Student: The target is a response regulator from Carboxylicivirga: MKKQQRLKYYLVDDSSEFIEAIKLYIEYELKGTIIGSSSDGKLAISDNRIFDADVIIMDIVMKYLDGFSTSTILTETNPQLKIIAVTNSQEYITKRQLLSSGFSGCICKNCAFEELPLAISRVFEGKYHFSSDLLIDN

The starting nanobody is: QVQLVESGGGLVRTGGSLRLSCAASGSTSYIVSMKWYRQAPGLQREWIATIFRSGRVEYASSVEGRFTGSRENEETVYLYLNNLEPEDTAVYYCEVLILKGYRRYWGQGTQVTVSS

The two are predicted to dock like this:
């Protein structure tokens, strides 16, 4: 008998192409359910569906409200949310910025389709996951 | 590995039409999108259209209304070029985004030449 639950995902990214890619990956490879998506952080905080997500996958660099600000707002009132940042490998991001903004992890967009299963597993164990391919200071 | 082959280019008079095709082959498990670009001599490569897996198409404003993208199947897309003008003369390229590895591949292009 299969005991695996389908995780609910919410996606926040201003790239239509990345959203389509991650939706495909989640549905076919991870067997998850997409409960919503937003093209920026302002739209994300206004969408009540985000609070039902098991995992939120969020871009850091976005117009209007960036991922740091968006995650901060969401986790200040909902500290149980599990938010994994995605970013380009060339961007300089500190571990301190990520943790202070309420992120549970950070992975590179180019590595997302290899690293996401491990990141999710670690985050659900109560651990943080930061990709080794990112330039992250303590 | 993935290979992309464009075809359908050629010489056409102003006001004419062409259909370009792009076919992907090889390790093409889960194509996310296929895009059309063009490059005229001495200019930067210009994005024309993105055809998503769903069949939804996004267009550059410069060609919207004259060019139509469509999806034949998972590995093959078309670009219909209508009301062609000399300024549309370029090498037309196809790009595919493959889900595994989030990797992009390019074709070698097909020449479109629009004569007065």
């Amino acid at each position: 008998m299969k005991k695996q639950q389908r995780l609910k995902y919410y996606l926040v990214d201003d790239s239509s192409e990345f959203i389509e890619a991650i939706k495909l990956y989640i549905e076919y490879e991870l067997k998850g359910t997409i409960i919503g998506s937003s093209s920026d952080g302002k739209l994300a905080i206004s969408d009540n569906r985000i609070f039902d997500a098991d995992v939120i996958i969020m871009d850091i660099v976005m117009k209007y409200l960036d991922g740091f600000s968006t995650s901060t707002i969401l986790t200040e009132t909902n500290p149980q949310l599990k938010i994994i940042a995605v970013t380009n490998s060339q961007e300089y991001i500190t571990k301190r910025q990520l943790l202070s903004s309420g992120f549970s992890g950070c992975i590179c967009k180019n590595c997302a389709f290899e690293e996401l299963p491990l990141a999710i597993s670690r985050v659900f164990e109560g651990k943080y996951h930061f990709s080794s391919d990112l330039l992250i200071d303590n | 590995q993935v290979q992309l082959v464009e075809s359908g280019g050629g010489l056409v008079r102003t006001g004419g039409s062409l259909r370009l095709s792009c076919a992907a082959s090889g390790s093409t498990s889960y194509i996310v999108s296929m895009k059309w670009y063009r490059q005229a001599p001495g200019l930067q490569r210009e994005w024309i259209a993105t055809i998503f897996r769903s069949g939804r198409v996004e267009y550059a404003s410069s060609v919207e209304g004259r060019f139509t993208g469509s999806r034949e199947n998972e590995e093959t897309v078309y670009l219909y070029l209508n009301n062609l003008e000399p300024e549309d003369t370029a090498v037309y390229y196809c790009e595919v985004l493959i889900l595994k590895g989030y990797r992009r591949y390019w074709g070698q292009g097909t020449q479109v030449t629009v004569s007065s």

Tutor: The structures and binding effects are all predictions, not measurements, and may be mistaken.

Student: Numbering each chain sequentially, what does Lys35Asn in the binder's CDR1 do?

Tutor: This variant is expected to be a stronger binder and becomes the reference. Lys35 forms a salt bridge with target Glu17, whereas Asn35 makes a hydrogen bond to it. A short, neutral amide may fit this spot more easily than a long, charged side chain.

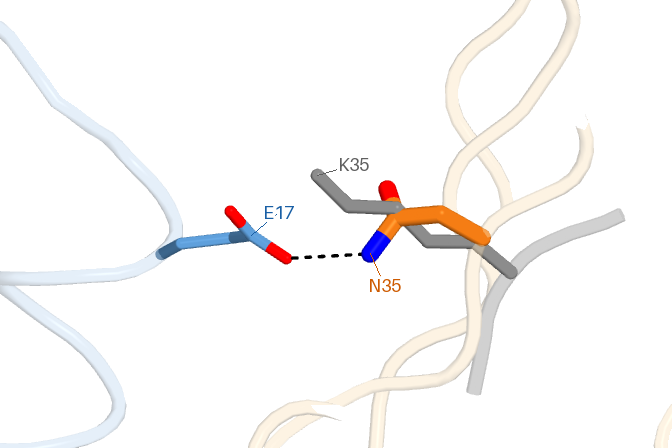
Lys35Asn beside target Glu17, with the old side chain gray, the new one orange and the target residue blue. The close-ups each come from a single predicted structure, whose polar contacts are dashed; only those that persist from model to model count as bonds in the text.

Student: What about Arg104Ser in CDR3?

Tutor: A much weaker binder is expected. Arg104 makes a salt bridge with target Glu17, and with serine the nanobody has no reliable predicted placement. Serine probably lacks both the reach and the charge to replace arginine.

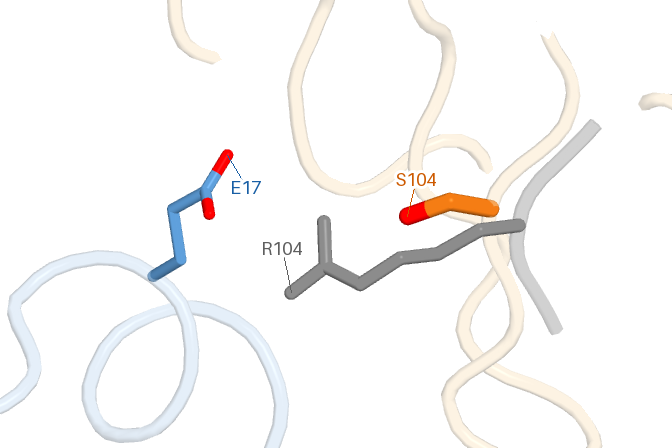
Arg104Ser with target Glu17.

Student: And Leu97Ser together with Tyr102Trp, both in CDR3?

Tutor: That variant is expected to be a much weaker binder. In the reference, Leu97 rests against target Glu17, while Tyr102 lies against target Phe18, Ala21, Asn110 and Phe113. The new binding position is uncertain. Serine may leave a gap, or tryptophan may be too bulky, but their effects cannot be separated.

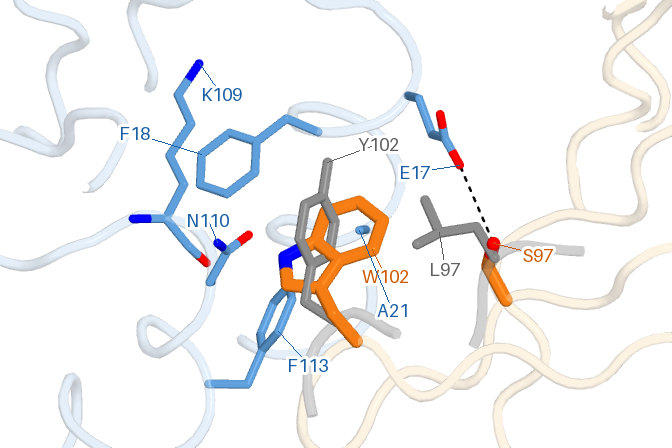
Leu97Ser and Tyr102Trp with target Glu17, Phe18, Ala21, Asn110 and Phe113.

Student: How does Leu99Met with Arg104Asn fare, in the same loop?

Tutor: Expect a much weaker binder. Leu99 sits in a hydrophobic patch formed by target Ala21, Leu24, Tyr25 and Phe113, and the variant cannot be placed with confidence. Losing Arg104's salt bridge could be enough to explain this, as the serine variant suggests, so methionine's own effect is unknown.

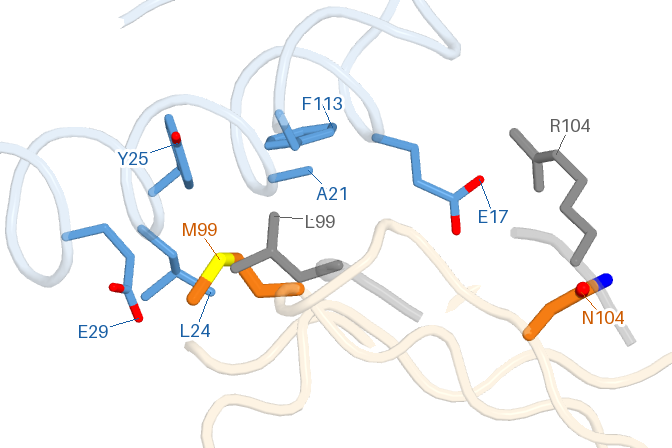
Leu99Met and Arg104Asn with target Glu17, Ala21, Leu24, Tyr25 and Phe113.

Student: What happens with Tyr30Asn and Asn35Lys in CDR1?

Tutor: The result is expected to be a weaker binder. Tyr30 leans on target Leu24, whereas Asn30 only grazes target Tyr28. Lys35 regains its salt bridge to target Glu17, but binder Arg56 loses one to target Glu20. Undoing the earlier change at 35 probably contributes, and reduced hydrophobic contact at 30 may too.

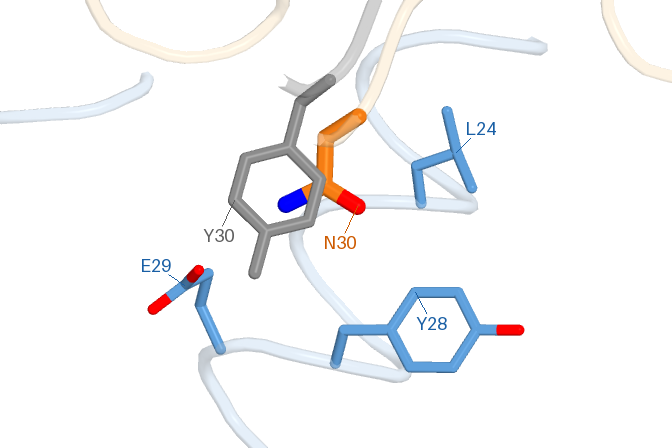
Tyr30Asn with target Leu24, Tyr28 and Glu29.

Student: What does Thr50Ile do in CDR2?

Tutor: It is expected to give a much weaker binder. Both threonine and isoleucine lie against target Glu17. The change removes a hydroxyl and adds nonpolar bulk, but the contacts do not explain the drop.

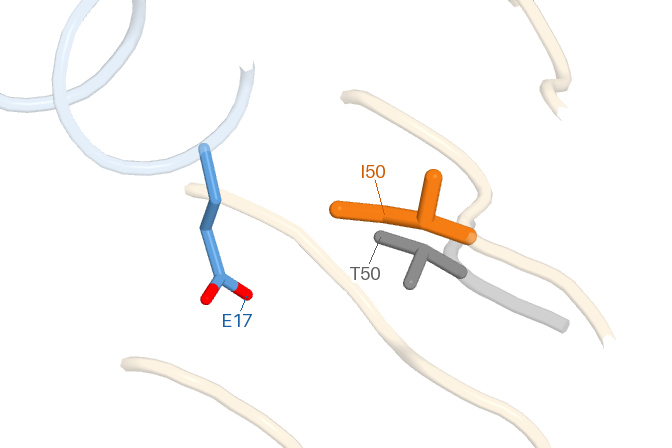
Thr50Ile with target Glu17.

Student: And Leu97Tyr in CDR3?

Tutor: This too is expected to be a much weaker binder. Leucine fits against target Glu17, while tyrosine leaves the complex without a dependable arrangement. Several binder side chains converge on that glutamate, so there may be no room for a ring at 97.

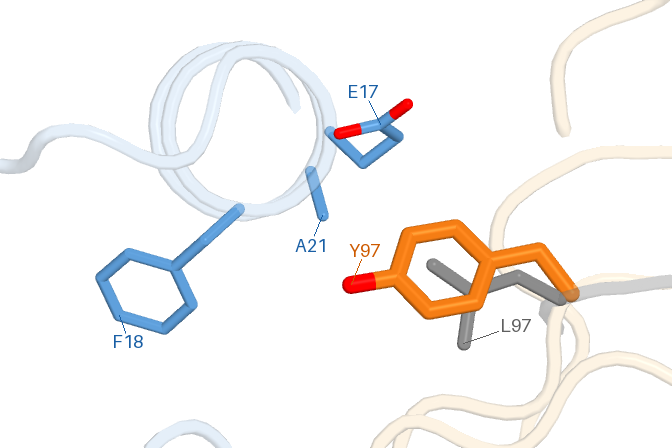
Leu97Tyr with target Glu17, Phe18 and Ala21.

Student: What about Tyr30Ile combined with Thr50Ile?

Tutor: This variant is expected to be a stronger binder, and both changes join Asn35 in the reference. Ile30 contacts target Tyr28 in place of Leu24, and binder Val32 picks up the contact with Leu24. Position 50 still touches target Glu17. Since Thr50Ile alone does poorly, Tyr30Ile makes the difference here, perhaps by letting CDR1 settle against the helix's hydrophobic face. Whether Ile50 helps once Ile30 is present is unknown.

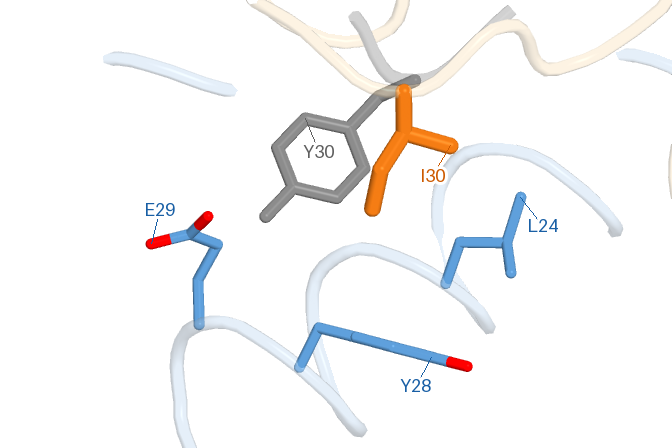
Tyr30Ile with target Leu24, Tyr28 and Glu29.

Student: How do Ser54Asp and Val57Thr in CDR2 compare with that reference?

Tutor: Together they are expected to make a stronger binder, and both enter the reference. Neither old residue contacts the target steadily, nor does Thr57, and Asp54 comes near target Glu20, which should be repulsive. Over in CDR3, however, Tyr102 gains a hydrogen bond to target Asn110 and contact with target Cys111. A small shift in how the nanobody sits might be responsible, but the local contacts do not explain the gain, and neither change can take the credit alone.

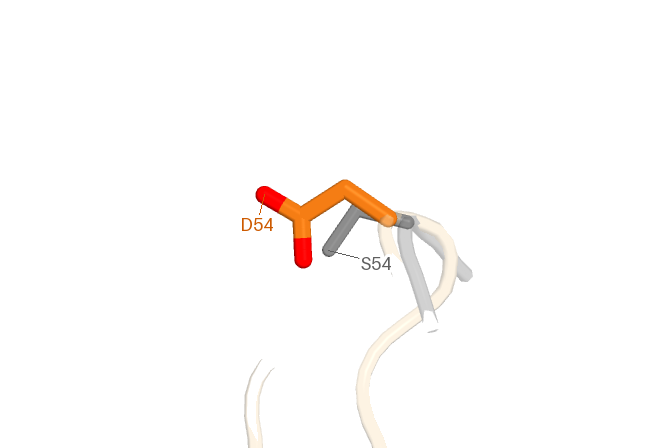
Ser54Asp, with no target residue near enough to be drawn.

Student: What does Ser33Tyr do in CDR1?

Tutor: A much weaker binder is expected. Ser33 both touches target Glu17 and hydrogen-bonds to it. Tyrosine keeps the contact without the bond, and binder Phe52, Glu95 and Leu97 all lose contact with that glutamate. The large ring seems to disrupt the pocket around it.

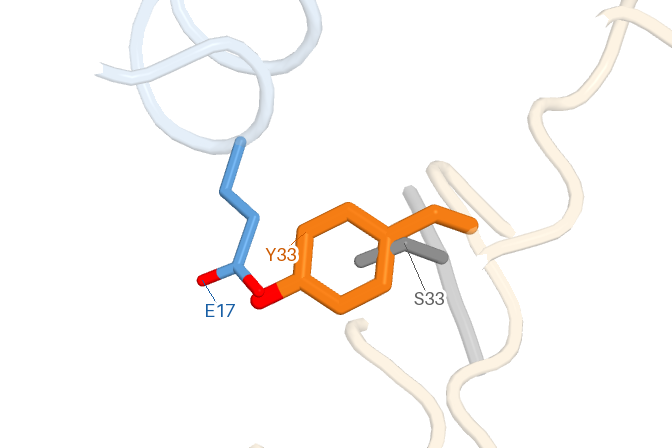
Ser33Tyr with target Glu17.

Student: And Asn35Asp?

Tutor: It is expected to be a much weaker binder. A hydrogen bond to target Glu17 gives way to a negative charge beside it. Binder Ser33 also loses its bond to Glu17, and binder Tyr102 parts from target Asn110. Aspartate and asparagine are nearly the same size, so charge repulsion and the missing donor are the likely causes.

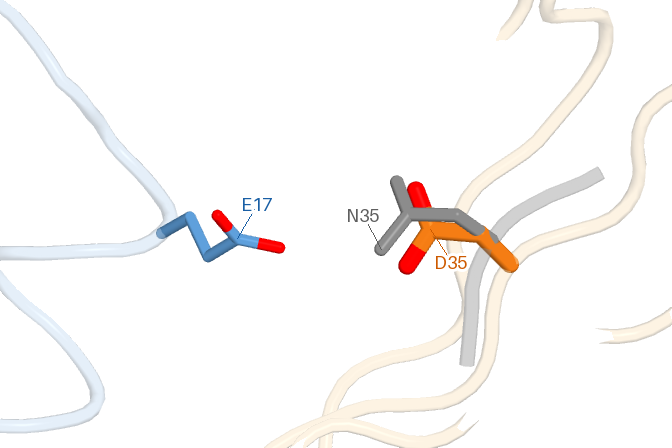
Asn35Asp with target Glu17.

Student: What about Ser33Thr with Leu99Lys?

Tutor: Expect a much weaker binder, with no clear way of sitting on the target. Lysine would bring a charge into the hydrophobic patch that Leu99 covers, and threonine's extra methyl could disturb the hydrogen bond from position 33 to target Glu17. Either or both may be responsible.

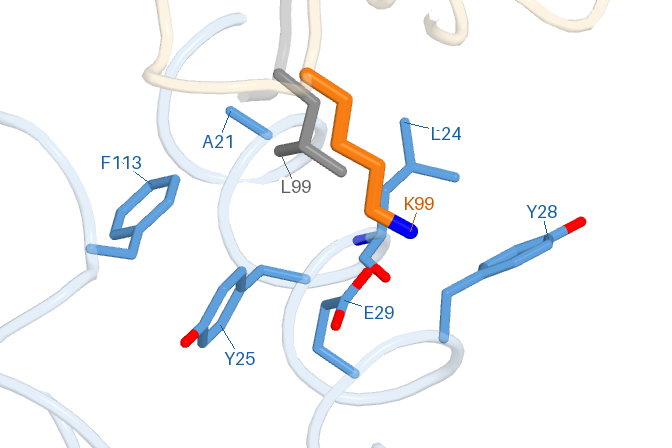
Leu99Lys, laid onto the reference's pose, with target Ala21, Leu24, Tyr25 and Phe113.

Student: How does Ser33Gly fare?

Tutor: Glycine is expected to make a much weaker binder. Serine's hydrogen bond to target Glu17 goes, and no steady contact replaces it. Binder Tyr102 also loses its hold on target Asn110 and Cys111. The missing side chain, perhaps with a more flexible backbone, may loosen the wider interface.

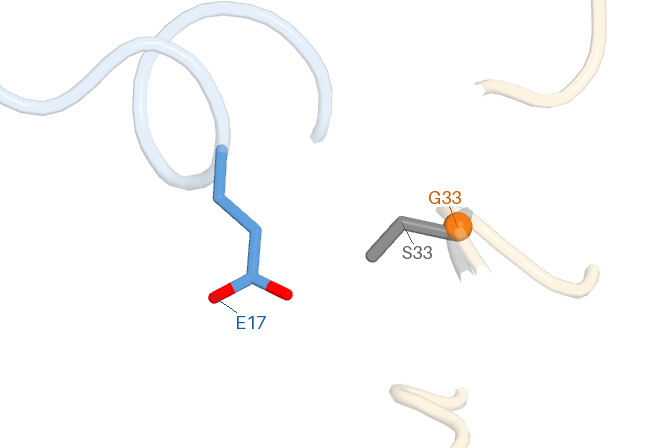
Ser33Gly with target Glu17.

Student: What happens with Glu58Tyr in CDR2 and Tyr102His in CDR3?

Tutor: That variant is expected to be a much weaker binder. In the reference, Glu58 hydrogen-bonds to target Ser16, and Tyr102 covers target Ala21, Asn110, Cys111 and Phe113 while bonding to Asn110. The variant's placement is too uncertain to assign contacts. Tyrosine may not reproduce the bond at 58, and histidine may be too small at 102, but neither effect is isolated.

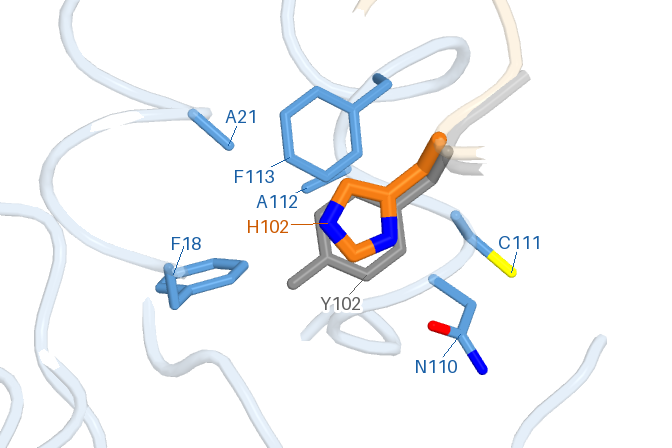
Tyr102His with target Ala21, Asn110, Cys111 and Phe113.

Student: And Ser33Ala?

Tutor: It is expected to be a weaker binder. Alanine lacks the hydroxyl that bonds to target Glu17 and only brushes that residue. Binder Tyr102 loses its bond to target Asn110 and its contact with target Cys111. The cost is smaller than with glycine or tyrosine, suggesting that serine's size and its hydroxyl both matter.

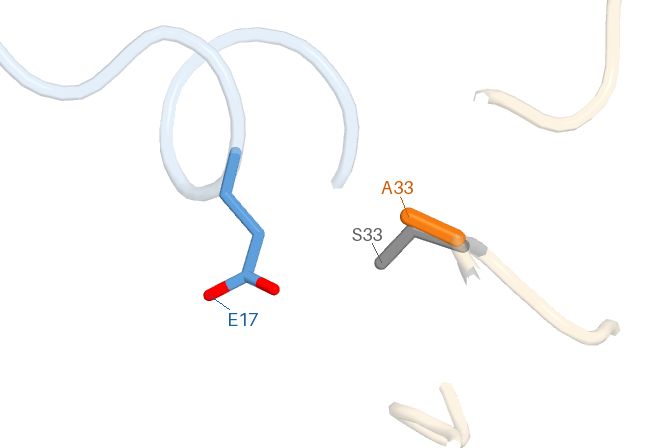
Ser33Ala with target Glu17.

Student: Which design comes out best overall?

Tutor: The one carrying Tyr30Ile, Lys35Asn, Thr50Ile, Ser54Asp and Val57Thr. It is expected to be a much stronger binder than the starting nanobody, and its interface is predicted with confidence.

Its sequence is: QVQLVESGGGLVRTGGSLRLSCAASGSTSIIVSMNWYRQAPGLQREWIAIIFRDGRTEYASSVEGRFTGSRENEETVYLYLNNLEPEDTAVYYCEVLILKGYRRYWGQGTQVTVSS

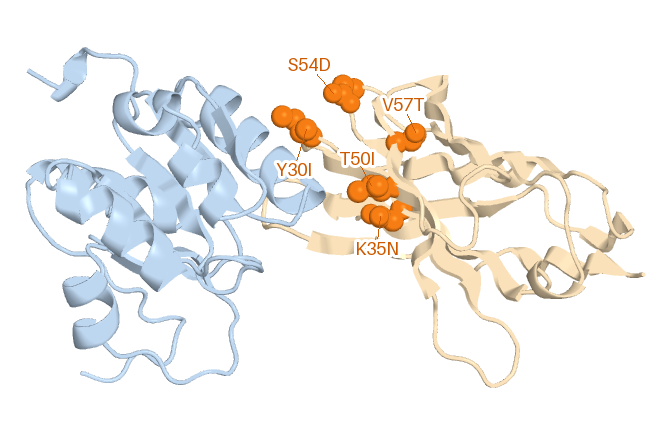
The final complex, with the target pale blue, the binder pale orange and the side chains that differ from the start as orange spheres.

Student: What does this target want from a binder?

Tutor: The predictions favor a closely fitted pocket around target Glu17. The binder supplies small, neutral hydrogen-bond donors in Ser33 and Asn35, a long positive side chain in Arg104, and nonpolar walls in Ile50, Phe52 and Leu97. Nearby, binder Arg56 pairs with target Glu20, and binder Glu58 bonds to target Ser16.

They also favor hydrophobic cover for target Ala21, Leu24, Tyr25, Tyr28 and Phe113, provided by binder Ile30, Val32 and Leu99. Binder Tyr102 extends that cover and hydrogen-bonds to the target's loop at Asn110.

They argue against a negative charge at binder position 35, a bulky ring at 33 or 97, removing the hydroxyl at 33, and a short, neutral residue at 104. Replacing Leu99 or Tyr102 also looks risky, though that evidence comes only from paired changes. Context matters as well: Ile50 is supported only alongside Ile30, and Asp54 and Thr57 only as a pair.